# Nanobody edits against an antibiotic biosynthesis monooxygenase

Target, antibiotic biosynthesis monooxygenase from Pseudomonadota: MTELTNIAFIRALPGKSLELGRELCALVTPTREEEGCIGYEVHQSGDDPDIWFLYENWRSAEDMEAHFDTPHFAAFSERAEMLVEGELTLHRFMRYSDVKVIEARGCAA

Starting nanobody binder, numbered sequentially along the chain: QVQLQESGGGLVQAGGSLRLSCAASGSTRPPRKMTWYRQAPGKQREWVATMMFLGIKRYASSVEGRFTLSRDNAKNTVYLQMNSLKPEDTAVYYCNLQYKSDDYWGQGTQVTVSS

Every structure and binding effect described here is a computational prediction, not a measurement.

## 1. Phe53Arg

Phe53Arg, in CDR2, improves predicted binding over the starting design. The phenylalanine lies against target Ser77, Glu78 and Glu81, a polar, acidic stretch of helix. Arginine keeps that packing and adds hydrogen bonds to target Ser77 and the Ala74 backbone, so it seems the better chemical match. Binder Arg32 also gains a salt bridge to target Asp69. This mutant becomes the current lead.

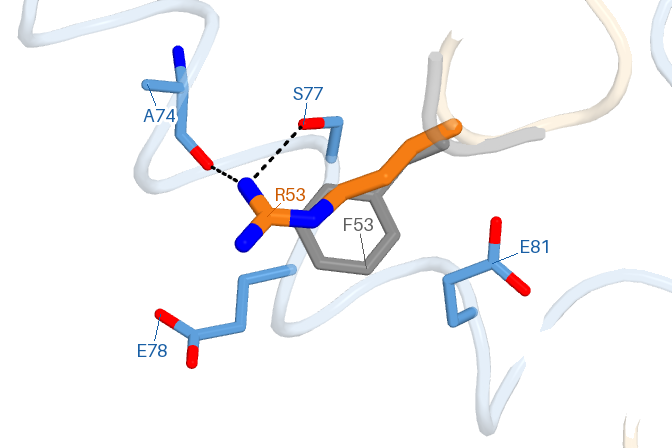
Phe53Arg, with the old side chain in gray, the new one in orange, and target Ala74, Ser77, Glu78 and Glu81 in blue. Each close-up shows one of several predicted models, with close polar atoms joined by dashes; only those that persist from model to model count as bonds in the text.

## 2. Arg29Glu and Arg32Lys

With Arg29Glu and Arg32Lys in CDR1, the mutant comes out behind the current lead in the prediction. Binder Arg29 pairs with target Glu78, and binder Arg32 with target Asp69, but neither replacement holds a stable contact. Losing these salt bridges probably hurts, though the cost cannot be divided between the edits.

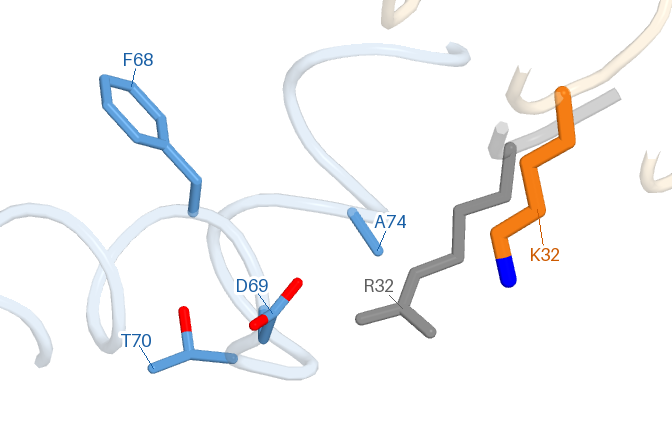
Arg32Lys beside target Phe68, Asp69, Thr70 and Ala74.

## 3. Arg32Ile and Arg58Tyr

The combination of Arg32Ile and Arg58Tyr is computed to be strongly unfavorable. Isoleucine gives up the salt bridge and backbone hydrogen bond to target Asp69. In CDR2, tyrosine rests against target Glu65 and Phe68 but cannot reproduce the arginine's salt bridge to that glutamate. The added aromatic packing apparently does not repay the lost charge pairing.

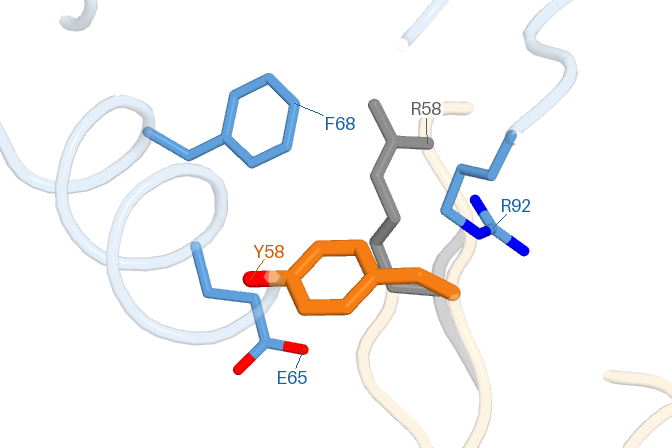
Arg58Tyr near target Glu65, Phe68 and Arg92, with the old binder laid onto the new pose.

## 4. Gly55Leu

Gly55Leu greatly reduces predicted binding. The CDR2 glycine only grazes target Glu87, whereas leucine presses a nonpolar side chain against it. Binder Arg32 loses its salt bridge and binder Arg53 its hydrogen bonds, suggesting that the loop needs glycine's small size or flexibility to seat well.

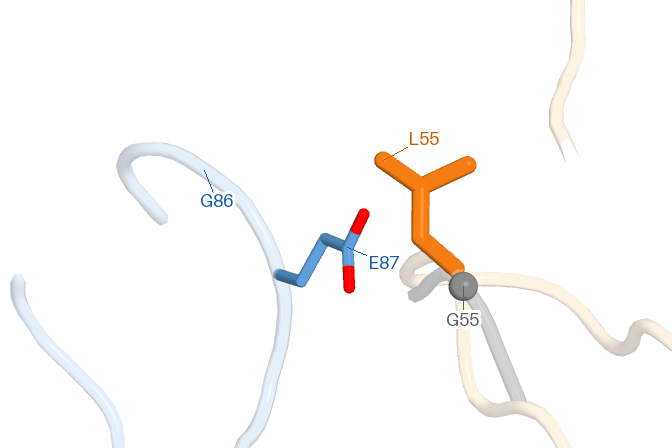
Gly55Leu next to target Gly86 and Glu87.

## 5. Ile56Asp

The Ile56Asp mutant falls far behind in the prediction. The CDR2 isoleucine sits on a hydrophobic patch of target Phe68, Phe73 and Leu90. With aspartate, the binder cannot be placed reliably, so its new contacts are unknown. Burying a charge among nonpolar side chains is a likely obstacle.

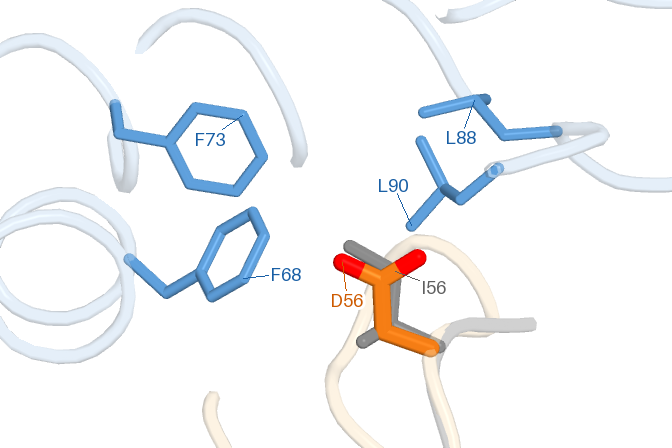
Ile56Asp laid onto the earlier design's pose, with target Phe68, Phe73, Leu88 and Leu90.

## 6. Arg32Asn and Leu54Asn

Together, Arg32Asn and Leu54Asn sharply reduce predicted binding. In the current lead, CDR2 Leu54 nestles among target Phe76, Ser77, Ala80, Glu81, Val84 and Leu88, while binder Arg32 pairs with target Asp69. The mutant yields no trustworthy bound arrangement. Asparagine supplies neither the hydrophobic surface nor the charge, and either loss could matter.

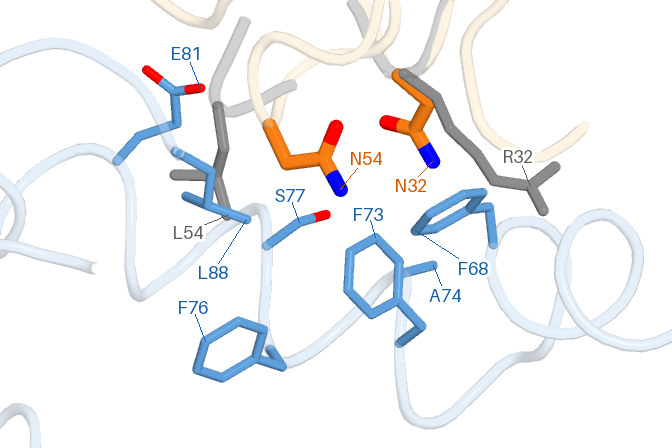
Leu54Asn and Arg32Asn overlaid on the earlier design's pose, with target Phe73, Ala74, Ser77, Glu81 and Leu88.

## 7. Lys33Arg and Ile56Pro

Lys33Arg with Ile56Pro is computed to be highly unfavorable. In CDR1, arginine preserves the lysine's salt bridge to target Asp69. Proline still meets target Phe68 and Leu90 but no longer Phe73. The binder shifts on the target and its Arg32 loses its bonds to target Asp69, a rearrangement that cannot be assigned to either edit alone.

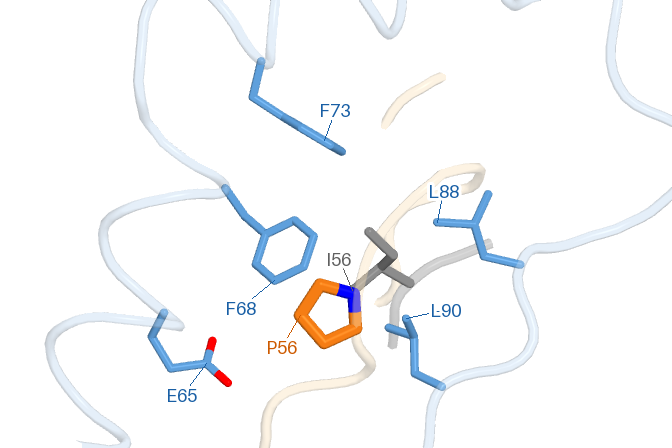
Ile56Pro with target Glu65, Phe68, Phe73, Leu88 and Leu90.

## 8. Arg53His

Arg53His leaves predicted binding essentially unchanged. Histidine retains the packing along the target helix and the hydrogen bond to its Ser77, and bonds to the backbone of target Glu78 instead of Ala74. Hydrogen bonding may therefore matter more here than a full positive charge. The current lead keeps arginine.

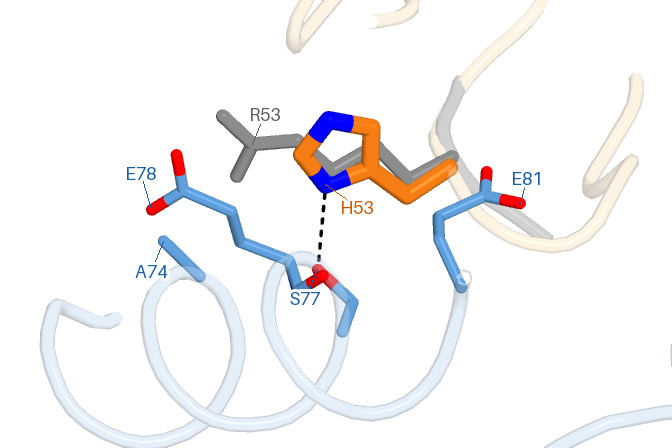
Arg53His alongside target Ala74, Ser77, Glu78 and Glu81.

## 9. Arg32Tyr

Arg32Tyr comes out behind in the prediction. Tyrosine maintains contact with target Ala74 but forfeits both the salt bridge and the backbone hydrogen bond to target Asp69. Binder Arg53 also loses its hydrogen bonds. This single edit suggests that arginine contributes at position 32 in a way that packing alone does not replace.

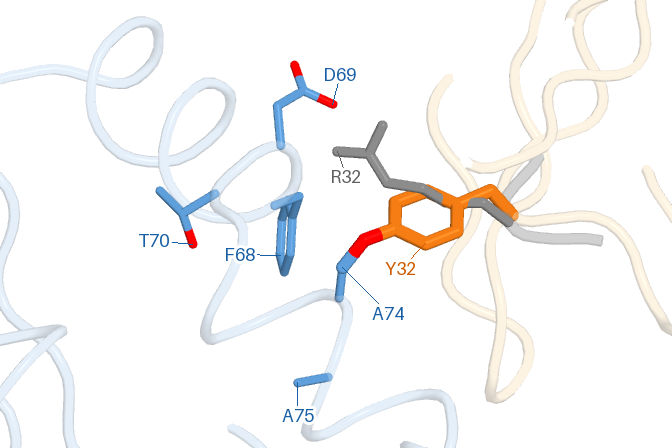
Arg32Tyr near target Asp69, Thr70, Ala74 and Ala75.

## 10. Lys57Gly

With Lys57Gly in CDR2, predicted binding is greatly reduced. The lysine's salt bridge to target Glu87 disappears, and glycine makes no lasting contact in its place. Binder Arg32 also loses its bonds to target Asp69. Both the missing charge and a more flexible loop may contribute.

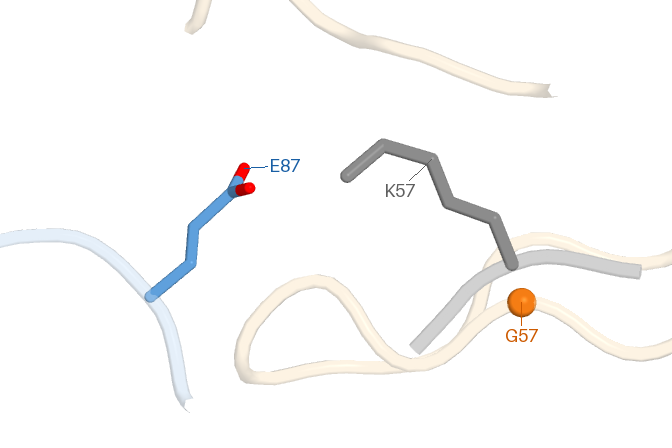
Lys57Gly beside target Glu87.

## 11. Met52Ile and Ile56Pro

Met52Ile plus Ile56Pro comes out about level with the current lead in the prediction. In CDR2, isoleucine 52 packs against target Phe68, which methionine only brushes, while proline again lets go of target Phe73. A gain and a loss may cancel, though neither is isolated. Proline is evidently tolerated in this combination, but neither edit is carried forward.

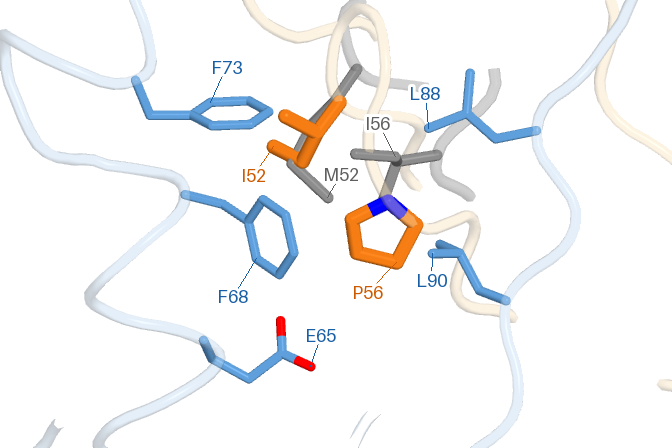
Ile56Pro and Met52Ile with target Glu65, Phe68, Phe73, Leu88 and Leu90.

## 12. Met52Trp

Met52Trp is computed to be favorable. Tryptophan turns methionine's glancing contact with target Phe68 into steady packing and adds a hydrogen bond to target Asp69. Its broad ring and NH donor seem well suited to a site where an aromatic residue adjoins an acidic one. Although binder Arg53 and Leu54 give up some contacts, this mutant becomes the current lead.

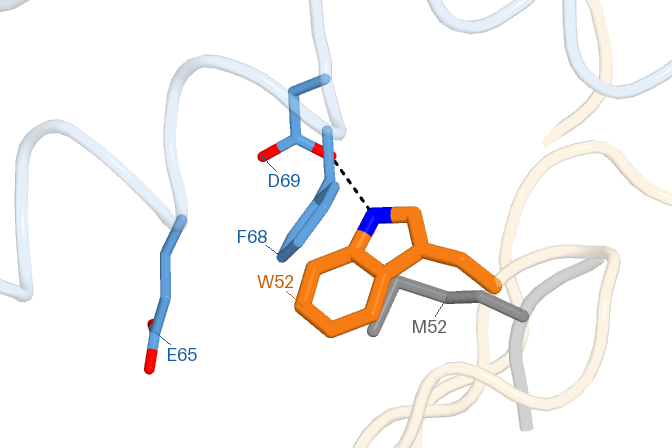
Met52Trp next to target Glu65, Phe68 and Asp69.

## 13. Lys33Met

Lys33Met reduces predicted binding. Lysine lies against target Asp69 and forms a salt bridge with it, whereas methionine hardly reaches it. Because the side chains are similar in length, the missing positive charge is the likeliest cause.

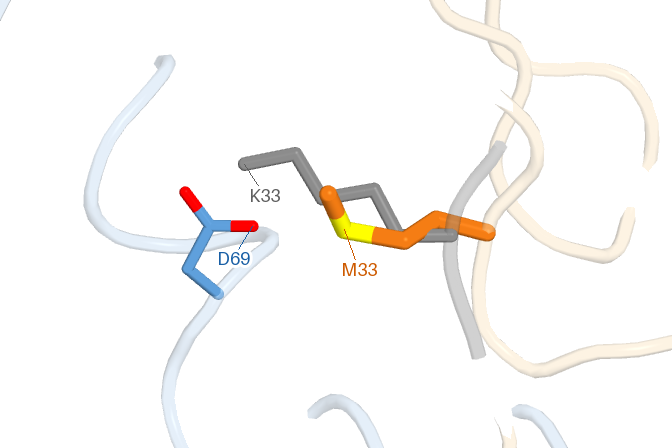
Lys33Met beside target Asp69.

## 14. Arg29Lys

Arg29Lys is computed to be roughly neutral. Lysine forms the same salt bridge to target Glu78 as arginine, and the other contacts stay put. Either positive side chain appears to serve, and the current lead stands.

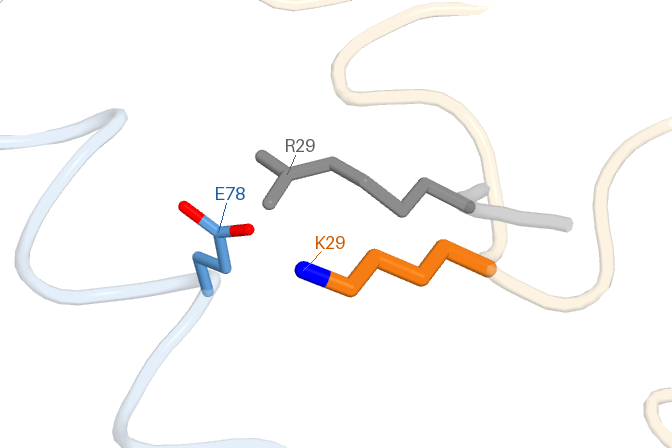
Arg29Lys near target Glu78.

## 15. Arg29Lys and Pro30Ser

The mutant carrying Arg29Lys and Pro30Ser comes out ahead in the prediction. The CDR1 proline only skims target Glu81, but serine hydrogen-bonds to it. Binder Lys29 now makes little contact with target Glu78, and binder Arg53 regains its hydrogen bond to target Ser77. Since Arg29Lys alone is neutral, the gain probably comes from serine, by itself or in concert with lysine. Both edits enter the current lead.

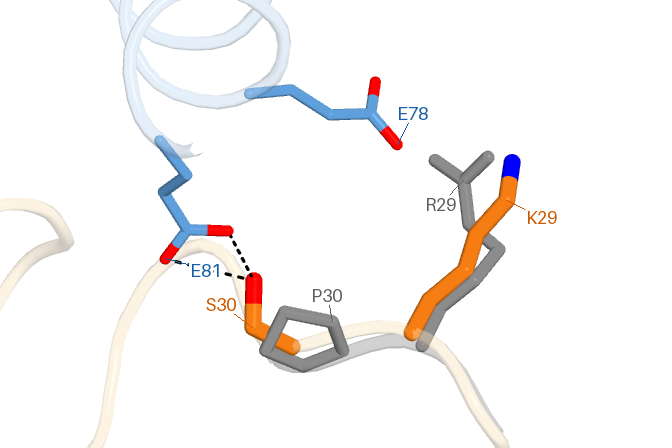
Arg29Lys and Pro30Ser with target Glu78 and Glu81.

## 16. Ile56Trp

With Ile56Trp, predicted binding is reduced. Isoleucine contacts target Phe68, Phe73, Leu88 and Leu90. Tryptophan reaches target Met64 and Glu65 but leaves Phe73 and Leu88. The larger ring seems to fit this hydrophobic patch less well, spreading onto the neighboring surface.

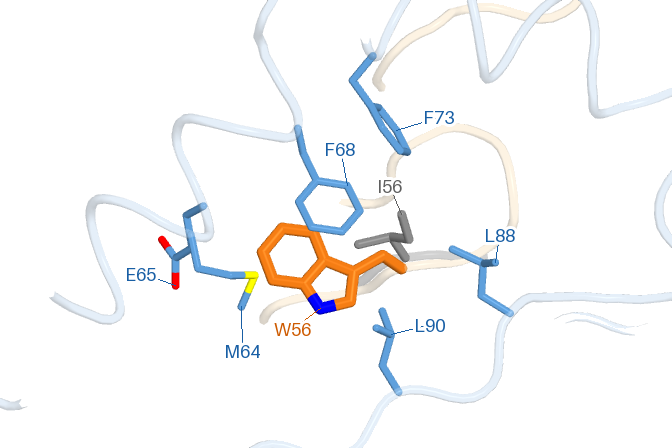
Ile56Trp among target Met64, Glu65, Phe68, Phe73, Leu88 and Leu90.

## 17. Trp52Ile

Trp52Ile is computed to be unfavorable. Isoleucine still touches target Phe68 but lacks tryptophan's packing against target Glu65 and its hydrogen bond to Asp69. Hydrophobic contact with the phenylalanine thus appears to be only part of what tryptophan provides.

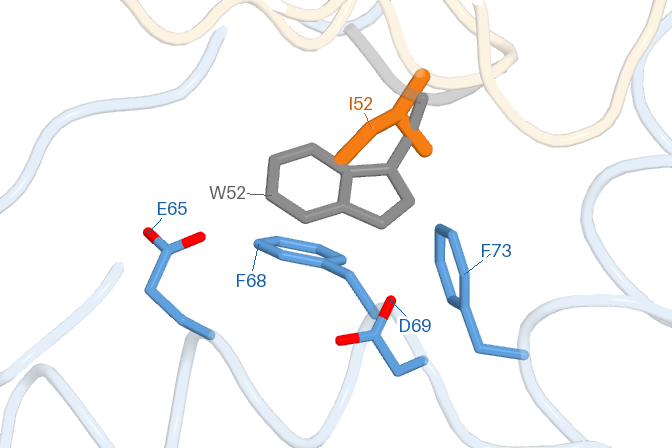
Trp52Ile beside target Glu65, Phe68, Asp69 and Phe73.

## 18. Leu54Tyr

Leu54Tyr puts the mutant far behind in the prediction. Tyrosine keeps leucine's contacts with target Ser77, Ala80, Glu81 and Leu88 and even adds hydrogen bonds to the target backbone, so its own contacts do not explain the result. Binder Ser30 and Arg53 lose their hydrogen bonds, however, which may mean that the bulkier ring disturbs its surroundings.

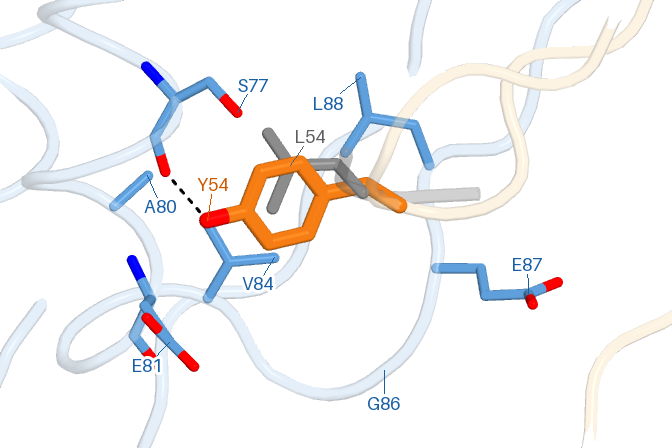
Leu54Tyr among target Ser77, Ala80, Glu81, Val84 and Leu88.

## 19. Arg32Asn and Leu54Val

Pairing Arg32Asn with Leu54Val greatly reduces predicted binding. Asparagine loses the salt bridge to target Asp69. The shorter valine picks up target Phe73 but gives up Ala80, Glu81 and the backbone-to-backbone hydrogen bond with target Leu88. Either edit could be responsible, and neither is kept.

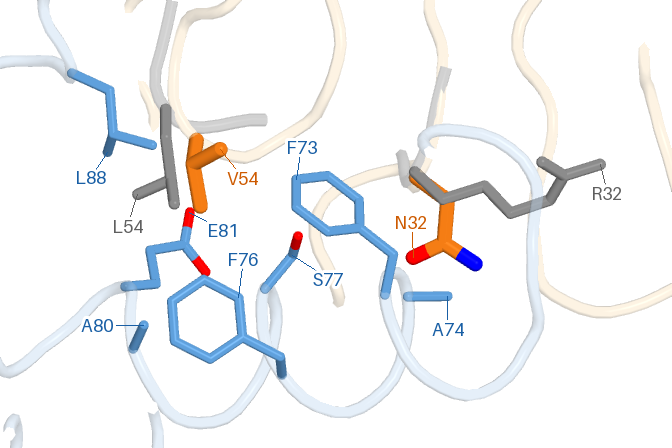
Leu54Val and Arg32Asn with target Phe73, Ala74, Ser77, Ala80, Glu81 and Leu88.

## The final design

The best design overall is mutant 15, which carries Arg29Lys, Pro30Ser, Met52Trp and Phe53Arg. It comes out far ahead of the starting nanobody in the prediction, and its interface is modelled with confidence.

Final sequence: QVQLQESGGGLVQAGGSLRLSCAASGSTKSPRKMTWYRQAPGKQREWVATMWRLGIKRYASSVEGRFTLSRDNAKNTVYLQMNSLKPEDTAVYYCNLQYKSDDYWGQGTQVTVSS

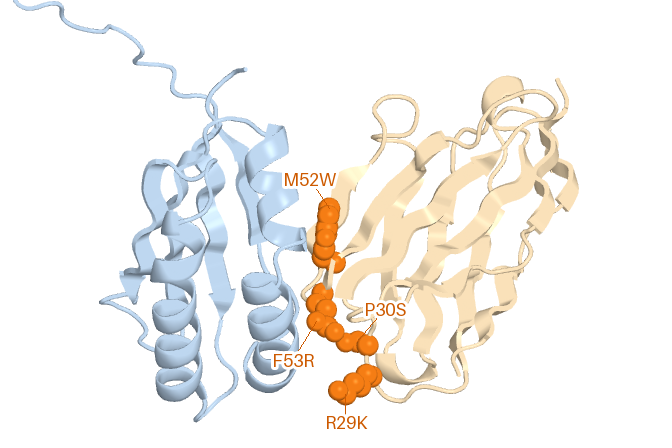
The whole final complex, with the target in pale blue, the binder in pale orange, and side chains that differ from the start as orange spheres.

## What this target wants from a binder

The predictions favor a closely fitted hydrophobic center in CDR2. Binder Leu54 sits between the target helix and target Leu88, with which it shares a backbone hydrogen bond. Binder Ile56 covers target Phe68, Phe73, Leu88 and Leu90. Medium-sized aliphatic side chains suit both positions, with glycine between them. Binder position 52 does best with tryptophan, which combines packing against target Phe68 with a hydrogen bond to Asp69.

Around this center, the predictions favor positive charges and hydrogen-bond donors facing the acidic surface. Binder Arg32 and Lys33 pair with target Asp69, and binder Lys57 with target Glu87, and single edits support all three. Binder Arg58 and framework Arg71 pair with target Glu65 and Glu81 respectively, though neither is tested alone. Binder position 53 suits arginine or histidine bonding to the helix, and position 30 appears to suit a serine that reaches target Glu81.

The predictions argue against removing the charges at binder positions 32, 33 and 57, and against tyrosine at 54, leucine at 55, or aspartate or tryptophan at 56. Asparagine and valine at 54 are also suspect, although they appear only in paired edits. Extra contacts from a larger side chain are no guarantee of better predicted binding.